Student: One loop aspartate stands out on this target, a polyketide cyclase from Actinomycetes, because the starting antibody Fv holds it through both backbone and side chain.

The target is: MTATRTMQADADIVFNTASDDTRALAWLPPSLRTCEIVVNTDERTLEWRRNDEQCAYLRVEQGGAGTSEVELRLPDDTGGDDALRALEAEVAENFTAG

The starting Fv is: VH: QVQLQESGPGLVKPSETLSLTCTVSGFSVKDHFLHWVRQAPGKGLEWLGVIFYKGFTAYNTPFTSRLTISVDTSKNQFSLKLSSVTAADTAVYYCARFGLFRDSHWGQGTLVTVSS VL: EIVLTQSPDFQSVTPKEKVTITCRASQSIEGALHWYQQKPDQSPKLLIKHGSTLVSGIPSRFSGSGSGTDFTLTINSLEAEDAATYYCQQLYRIPYTFGQGTKLEIK

Structure prediction before any mutation:
Amino acid sequence: MTATRTMQADADIVFNTASDDTRALAWLPPSLRTCEIVVNTDERTLEWRRNDEQCAYLRVEQGGAGTSEVELRLPDDTGGDDALRALEAEVAENFTAG
Amino acid sequence: QVQLQESGPGLVKPSETLSLTCTVSGFSVKDHFLHWVRQAPGKGLEWLGVIFYKGFTAYNTPFTSRLTISVDTSKNQFSLKLSSVTAADTAVYYCARFGLFRDSHWGQGTLVTVSS
Amino acid sequence: EIVLTQSPDFQSVTPKEKVTITCRASQSIEGALHWYQQKPDQSPKLLIKHGSTLVSGIPSRFSGSGSGTDFTLTINSLEAEDAATYYCQQLYRIPYTFGQGTKLEIK
């Protein structure tokens, strides 16, 4: 149900990348595109909701030495690791581009 | 309920800095991607830049040296500063909240004329 | 930078007719395209998001189609109030860009 991944980037960079609708095409499962997204910048959390229920959830925590711990919960118990791998690729592109 | 409203001087002298503020209601500026877009008289729409979370910004290429977008979370406002203006910067300036999978909300726009 | 080219630049149209406006992207943008209507002295109004999703409150005579590089906005039975300039916008990659616009006038 919950996938986790350590990413080699600051939490602000990771969270900004995950929050960006433009980059969501590359990593977010298409079924979530119709969900309302609730952004909490103080907690670094994203919540996808449908019909007053949480469909998906992401949290980014600051790790040590310029790393981040990312937690992703999807409605399907499969695909979380693939989604986080794709998000990490977007984070790497965002980090190097600027 | 979601509303955005541009404010600032309508006339700016060449070489000076154009400064605009967008005041918003119905949402918090810190939780959304917020954009500035302009439209020269009789011309099309031109995206200027965006701000999000802790001041993340991205600017359209022609403006990277002259444009600053900032946020004031205590006032629920975000702002645009464009330095070294010329007559080519005369336009209606819009603040907006939009995204690929989000509804779009635009201010009414404010005309800024750059003239001596 | 992704360039959006609209066609036509201008069209004079009889009420009740079908109108088709195209937007061509210089590279694939998948479905990441919005359509806006703008009337004189007004801000742009979103009609279609993400290629084909009709925005709540927009009349059903408007529809969007396309994916990749070629997108179409259709007005199935033009009404007088539809006289406006129409813009496509890509939201695939920063910098976000708009097409040059298509102005519709009523004959």

Tutor: That is D21, gripped by CDR-H3, while CDR-H2 meets the helix carrying D12, F15 and N16. Target residues have no prefix, binder residues take H: or L:, and numbering is sequential along each chain. Every structure and binding effect here is computed, not measured in a laboratory. The best design so far is the template.

Student: How is binding affected by D to N at position H:31 with F to L at H:56?

Tutor: Predicted affinity goes up, and this variant becomes the template. H:F56 only grazes N16, whereas leucine rests against D12 and I13. H:N31 loosens the aspartate's hold on V39 and T41. The new packing may outweigh that, but neither swap is isolated.

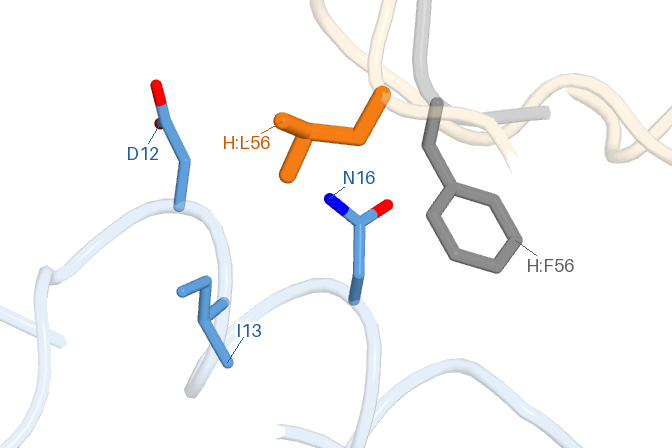
F to L at H:56 beside D12, I13 and N16, with the old side chain gray, the new orange and the target blue. Throughout, dashed lines are the polar contacts of just the one model drawn; the text follows the consensus of the predictions, so the two can differ.

Student: Would reversing both swaps, plus R to T at H:102 and Y to K at L:96, bind better or worse?

Tutor: About the same in the prediction, so the template stays. H:D31 regains T41 as H:F56 leaves D12 and I13. H:T102 has no stable contact, and L:K96 trades a T22 hydrogen bond for a D21 salt bridge. The pose shifts, and gains may offset losses.

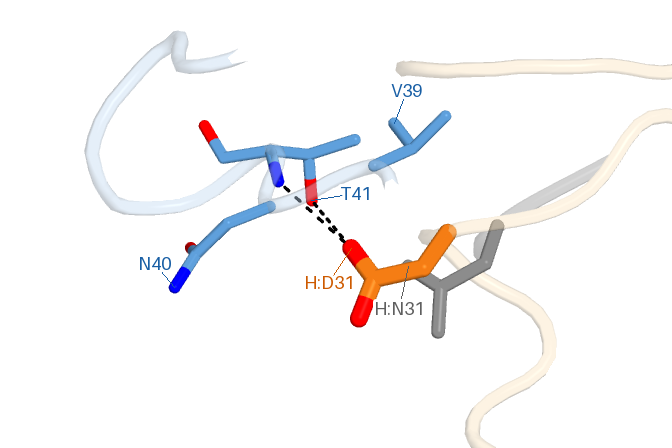
N to D at H:31 beside V39, N40 and T41.

Student: Does F to Q at position H:33 improve recognition?

Tutor: No, predicted recognition worsens greatly. The ring lies across N16, S19 and D20, while glutamine keeps only D20. A broad, flat side chain probably covers this stretch better than a flexible polar one.

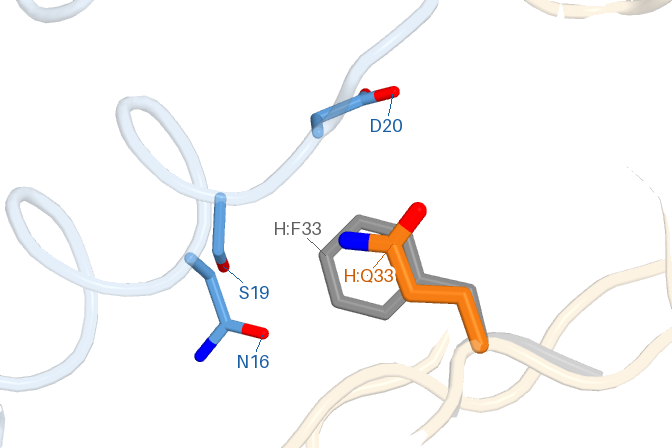
F to Q at H:33 beside N16, S19 and D20.

Student: Does K to F at position H:54 tend to improve or spoil binding?

Tutor: It improves predicted binding and is carried forward. Lysine hydrogen-bonds to the T41 backbone but puts its positive charge near R44. Phenylalanine lies against D12, F15 and T41, so the gain plausibly comes from removing repulsion and adding nonpolar contact.

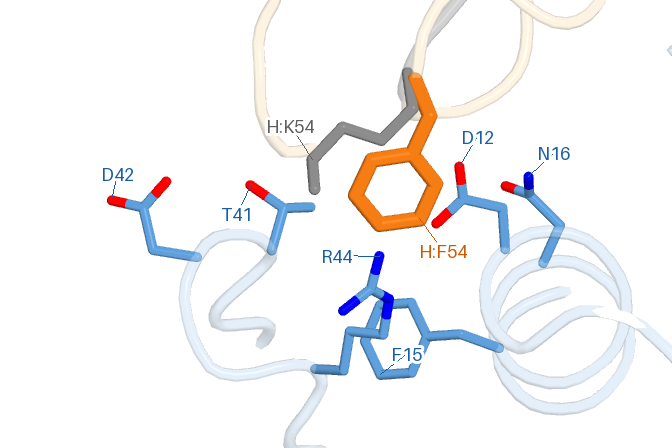
K to F at H:54 beside D12, F15, T41 and R44.

Student: Should we expect improvement from K to Q at H:30, F to R at H:33, F to H at H:52 and L to H at H:100?

Tutor: No, expect a steep decline. H:Q30 loses the D42 salt bridge, H:H100 loses T22, and position H:52 still just brushes N16. H:R33 hydrogen-bonds to N16 and S19, which may be a poor substitute for the ring, though the blame cannot be divided.

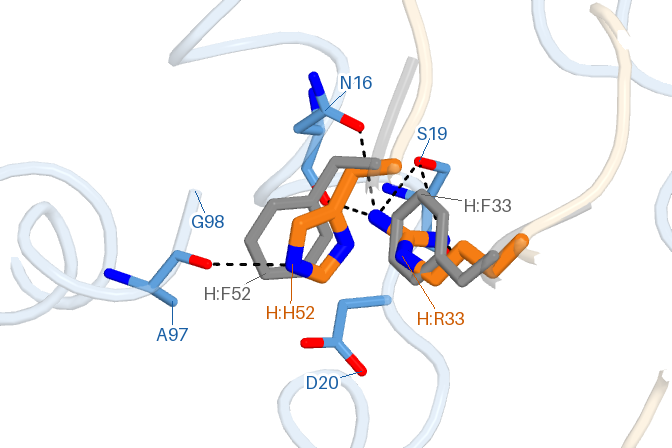
F to R at H:33 and F to H at H:52 beside N16, S19 and D20.

Student: Should I worry about F to N at H:54, A to L at H:58, F to L at H:101 and E to R at L:30?

Tutor: Yes, binding is predicted to worsen sharply. H:N54 exchanges packing against D12, F15 and T41 for a hydrogen bond to N16, a likely cost. H:L101 keeps the ring's contacts, and H:L58 stays off the target. L:R30 gains a salt bridge to E90, but H:K30 loses its own to D42.

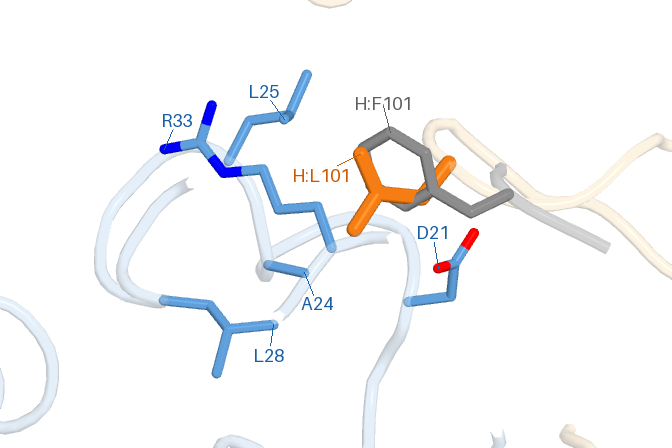
F to L at H:101 beside D21, A24, L25 and R33.

Student: What does L to Y at position H:56 do to affinity?

Tutor: Computed affinity drops a long way. Leucine sits against D12, whereas tyrosine merely skims N16, and H:F33 and H:L100 lose some packing too. The larger, hydroxyl-bearing ring seems not to fit among these neighbours.

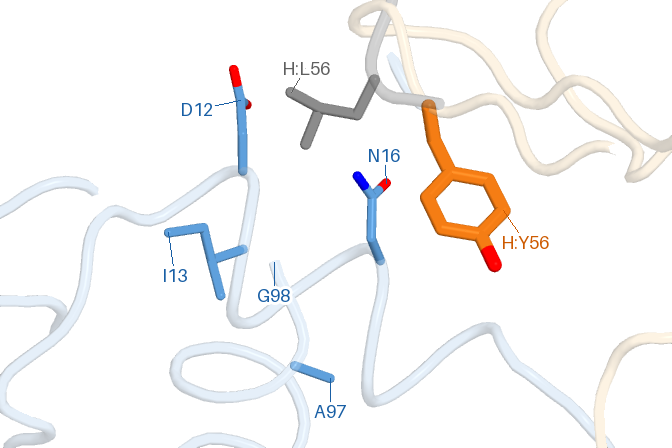
L to Y at H:56 beside D12, I13 and N16.

Student: Is a variant with N to Y at H:31, F to I at H:52, Y to N at H:53 and R to G at L:93 better or worse?

Tutor: Far worse, by prediction, and it cannot be placed reliably, so its contacts are unknown. In the template, H:Y53 covers F15, N16, S19, V39 and T41, H:N31 bonds to T41, and L:R93 pairs with E93. Losing any of these could matter.

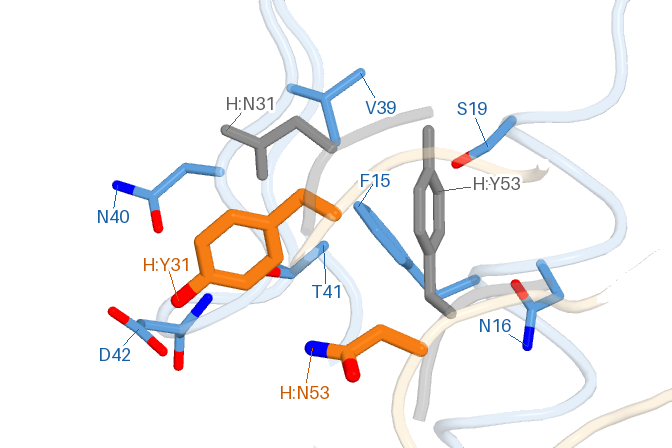
Y to N at H:53 and N to Y at H:31, laid onto the template's pose near F15, N16, V39 and T41.

Student: Do L to S at L:91 and Y to S at L:96 improve recognition?

Tutor: No, modelled recognition worsens. Both original side chains touch T22, the tyrosine with a hydrogen bond, and serines appear too short to replace them. H:F101 also loses its backbone bond to D21.

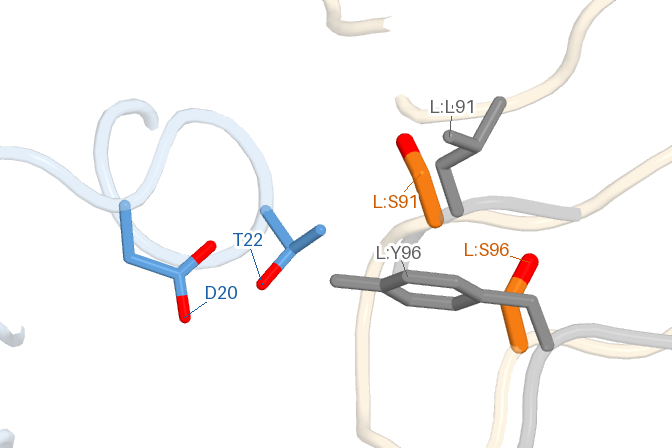
L to S at L:91 and Y to S at L:96 beside D20 and T22.

Student: Do F to G at H:52, L to K at H:56, L to V at H:100 and F to S at H:101 help or spoil binding?

Tutor: They are predicted to spoil it badly. The smaller CDR-H3 residues still bond to D21 but give up L25 and R33, and H:K56 hardly reaches D12. H:G52 remains marginal. New contacts with F95 apparently cannot repay the lost packing.

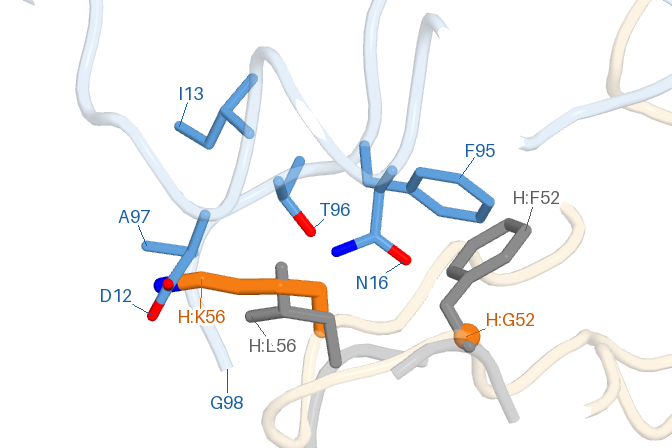
L to K at H:56 and F to G at H:52 beside D12, I13, N16 and F95.

Student: Should we expect a gain from R to K at H:102, G to L at L:31, L to M at L:91 and Y to I at L:92?

Tutor: No, expect no meaningful change. Lysine loses I37 but preserves the D21 salt bridge. Positions L:31 and L:92 contribute little before or after, and weaker contact between L:M91 and T22 seems tolerable.

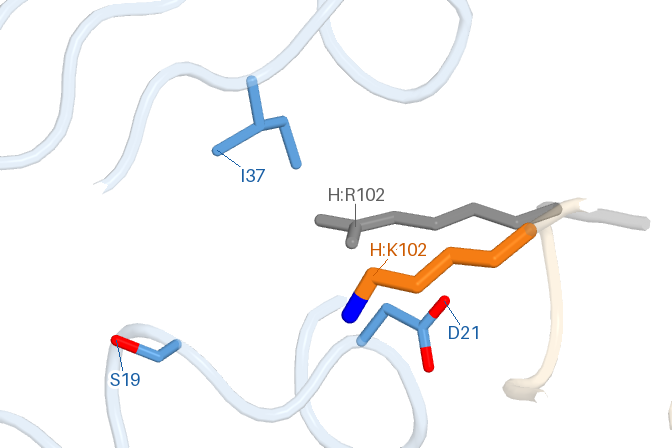
R to K at H:102 beside S19, D21 and I37.

Student: Might T to N at H:57 with R to W at H:102 wreck binding?

Tutor: Yes, predicted binding is far worse, and no dependable pose emerges. H:T57 has no lasting contact, so suspicion falls on tryptophan. It cannot form the D21 salt bridge, but threonine is tolerated there in an earlier variant, so bulk may be the problem.

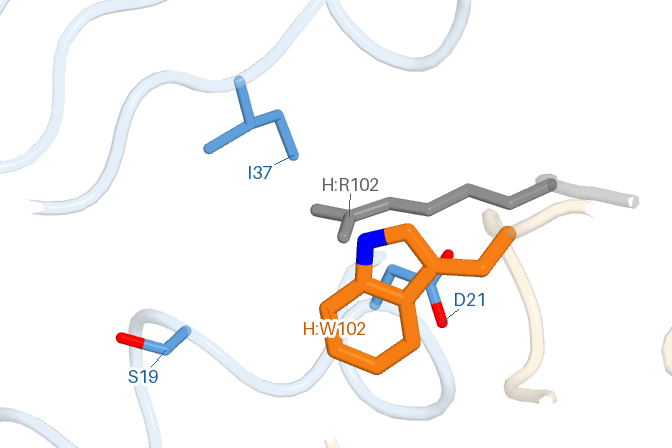
R to W at H:102, laid onto the template's pose near S19, D21 and I37.

Student: How does affinity respond to F to Q at H:52, Y to L at H:53, L to F at H:56 and I to Y at L:94?

Tutor: Predicted affinity rises, and all four swaps enter the template. H:Q52 turns a faint touch on N16 into a hydrogen bond. H:L53 retains F15, N16 and T41, H:F56 extends from D12 to I13 and N16, and L:Y94 newly reaches T22. No swap earns sole credit. Phenylalanine at H:56 makes little contact in the starting design, so its fit probably depends on its neighbours.

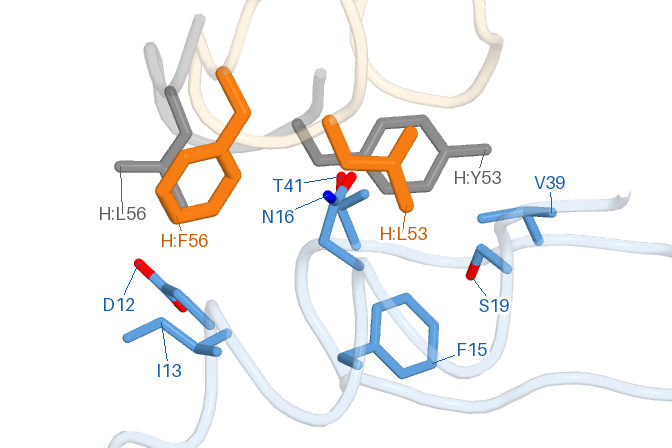
Y to L at H:53 and L to F at H:56 beside D12, I13, F15, N16 and T41.

Student: Would L to F at H:53 with Y to D at L:96 bind better or worse?

Tutor: Much worse, the prediction says. H:F53 loses leucine's hold on F15 and N16, and H:F56 comes away from D12 and I13, suggesting a displaced loop. L:D96 weakens contact with T22 and may be repelled by the acidic D20 and D21.

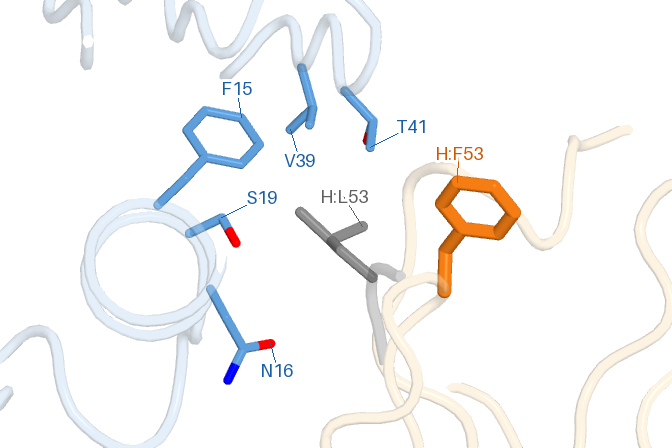
L to F at H:53 beside F15, N16 and T41.

Student: Does Y to R at position L:92 improve recognition?

Tutor: No, computed recognition is essentially unaffected. Tyrosine leans on L25, while arginine only brushes T22 and L25, so that packing looks dispensable.

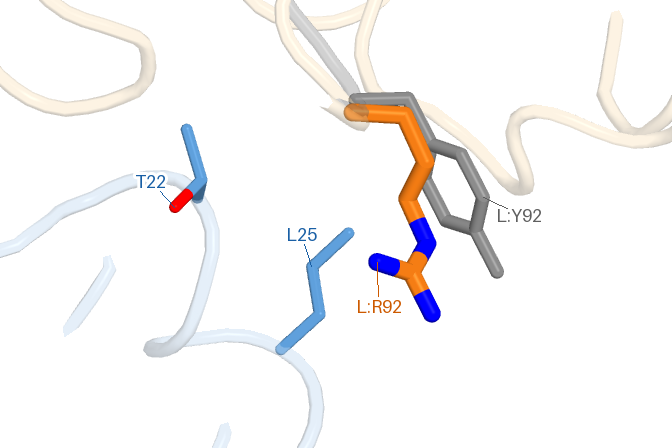
Y to R at L:92 beside T22 and L25.

Student: Do L to H at H:53 and F to I at H:54 tend to help or harm?

Tutor: They harm predicted binding severely. H:I54 still meets F15 and T41, but H:H53 loses F15 and the backbone bond to N16, and H:F56 slips from D12 and N16. The more polar histidine may suit this spot poorly, though either swap could be responsible.

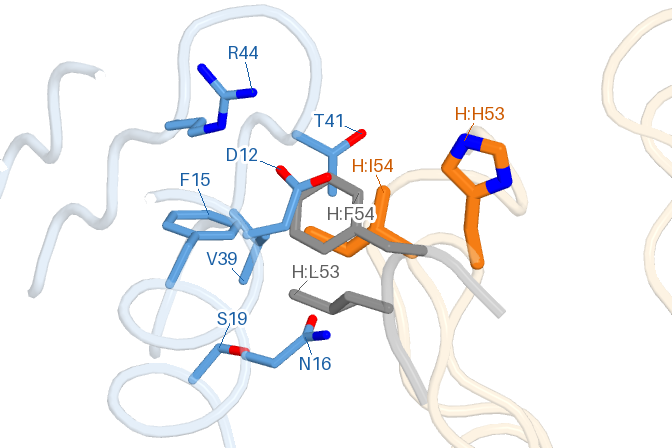
F to I at H:54 and L to H at H:53 beside D12, F15, N16 and T41.

Student: With Y to N at L:92 and Y to T at L:96, should the binder improve?

Tutor: No, expect about the same. The tyrosines' contacts with L25 and T22 fade, but L:E30 picks up L25, and L:Y94 may cover T22 well enough.

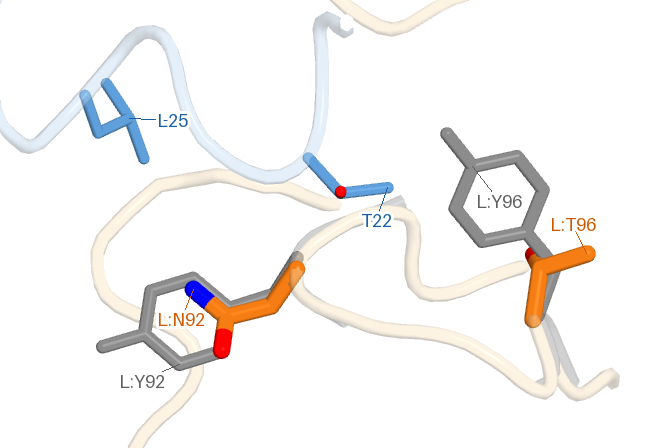
Y to N at L:92 and Y to T at L:96 beside T22 and L25.

Student: Which design comes out best overall?

Tutor: The current template, predicted to bind far better than the start. It carries H:N31, H:Q52, H:L53, H:F54 and L:Y94, with H:56 back at phenylalanine.

Its sequence is: VH: QVQLQESGPGLVKPSETLSLTCTVSGFSVKNHFLHWVRQAPGKGLEWLGVIQLFGFTAYNTPFTSRLTISVDTSKNQFSLKLSSVTAADTAVYYCARFGLFRDSHWGQGTLVTVSS VL: EIVLTQSPDFQSVTPKEKVTITCRASQSIEGALHWYQQKPDQSPKLLIKHGSTLVSGIPSRFSGSGSGTDFTLTINSLEAEDAATYYCQQLYRYPYTFGQGTKLEIK

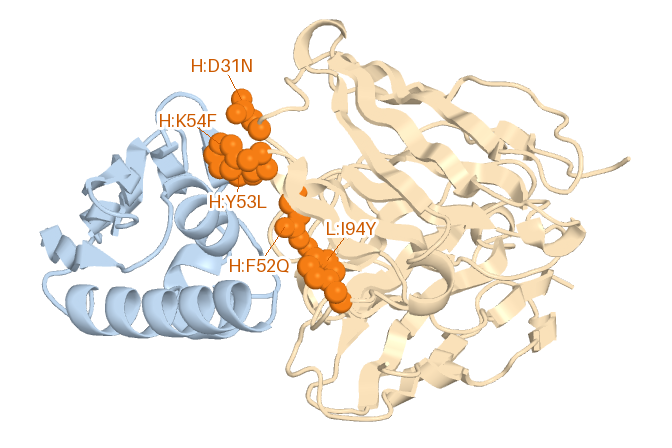
The final complex, with the target pale blue, the binder pale orange and side chains that differ from the start as orange spheres.

Student: What does this target want from a binder?

Tutor: The predictions favor nonpolar cover along the helix: phenylalanine at H:33 by S19 and D20, phenylalanine at H:54 by F15, and H:L53 and H:F56 together with a hydrogen-bonding H:Q52. They favor large hydrophobic residues at H:100 and H:101, whose backbones bond to D21 while their side chains reach L25. Positive residues at H:30 and H:102 pair with D42 and D21, and CDR-L3 should keep some contact with T22, though L:92 is permissive.

They disfavor polar replacements at H:33, lysine near R44 and tyrosine at H:56. Less certainly, because those swaps come in groups, they also disfavor disturbing H:L53, putting tryptophan at H:102 and shrinking L:91 and L:96 together.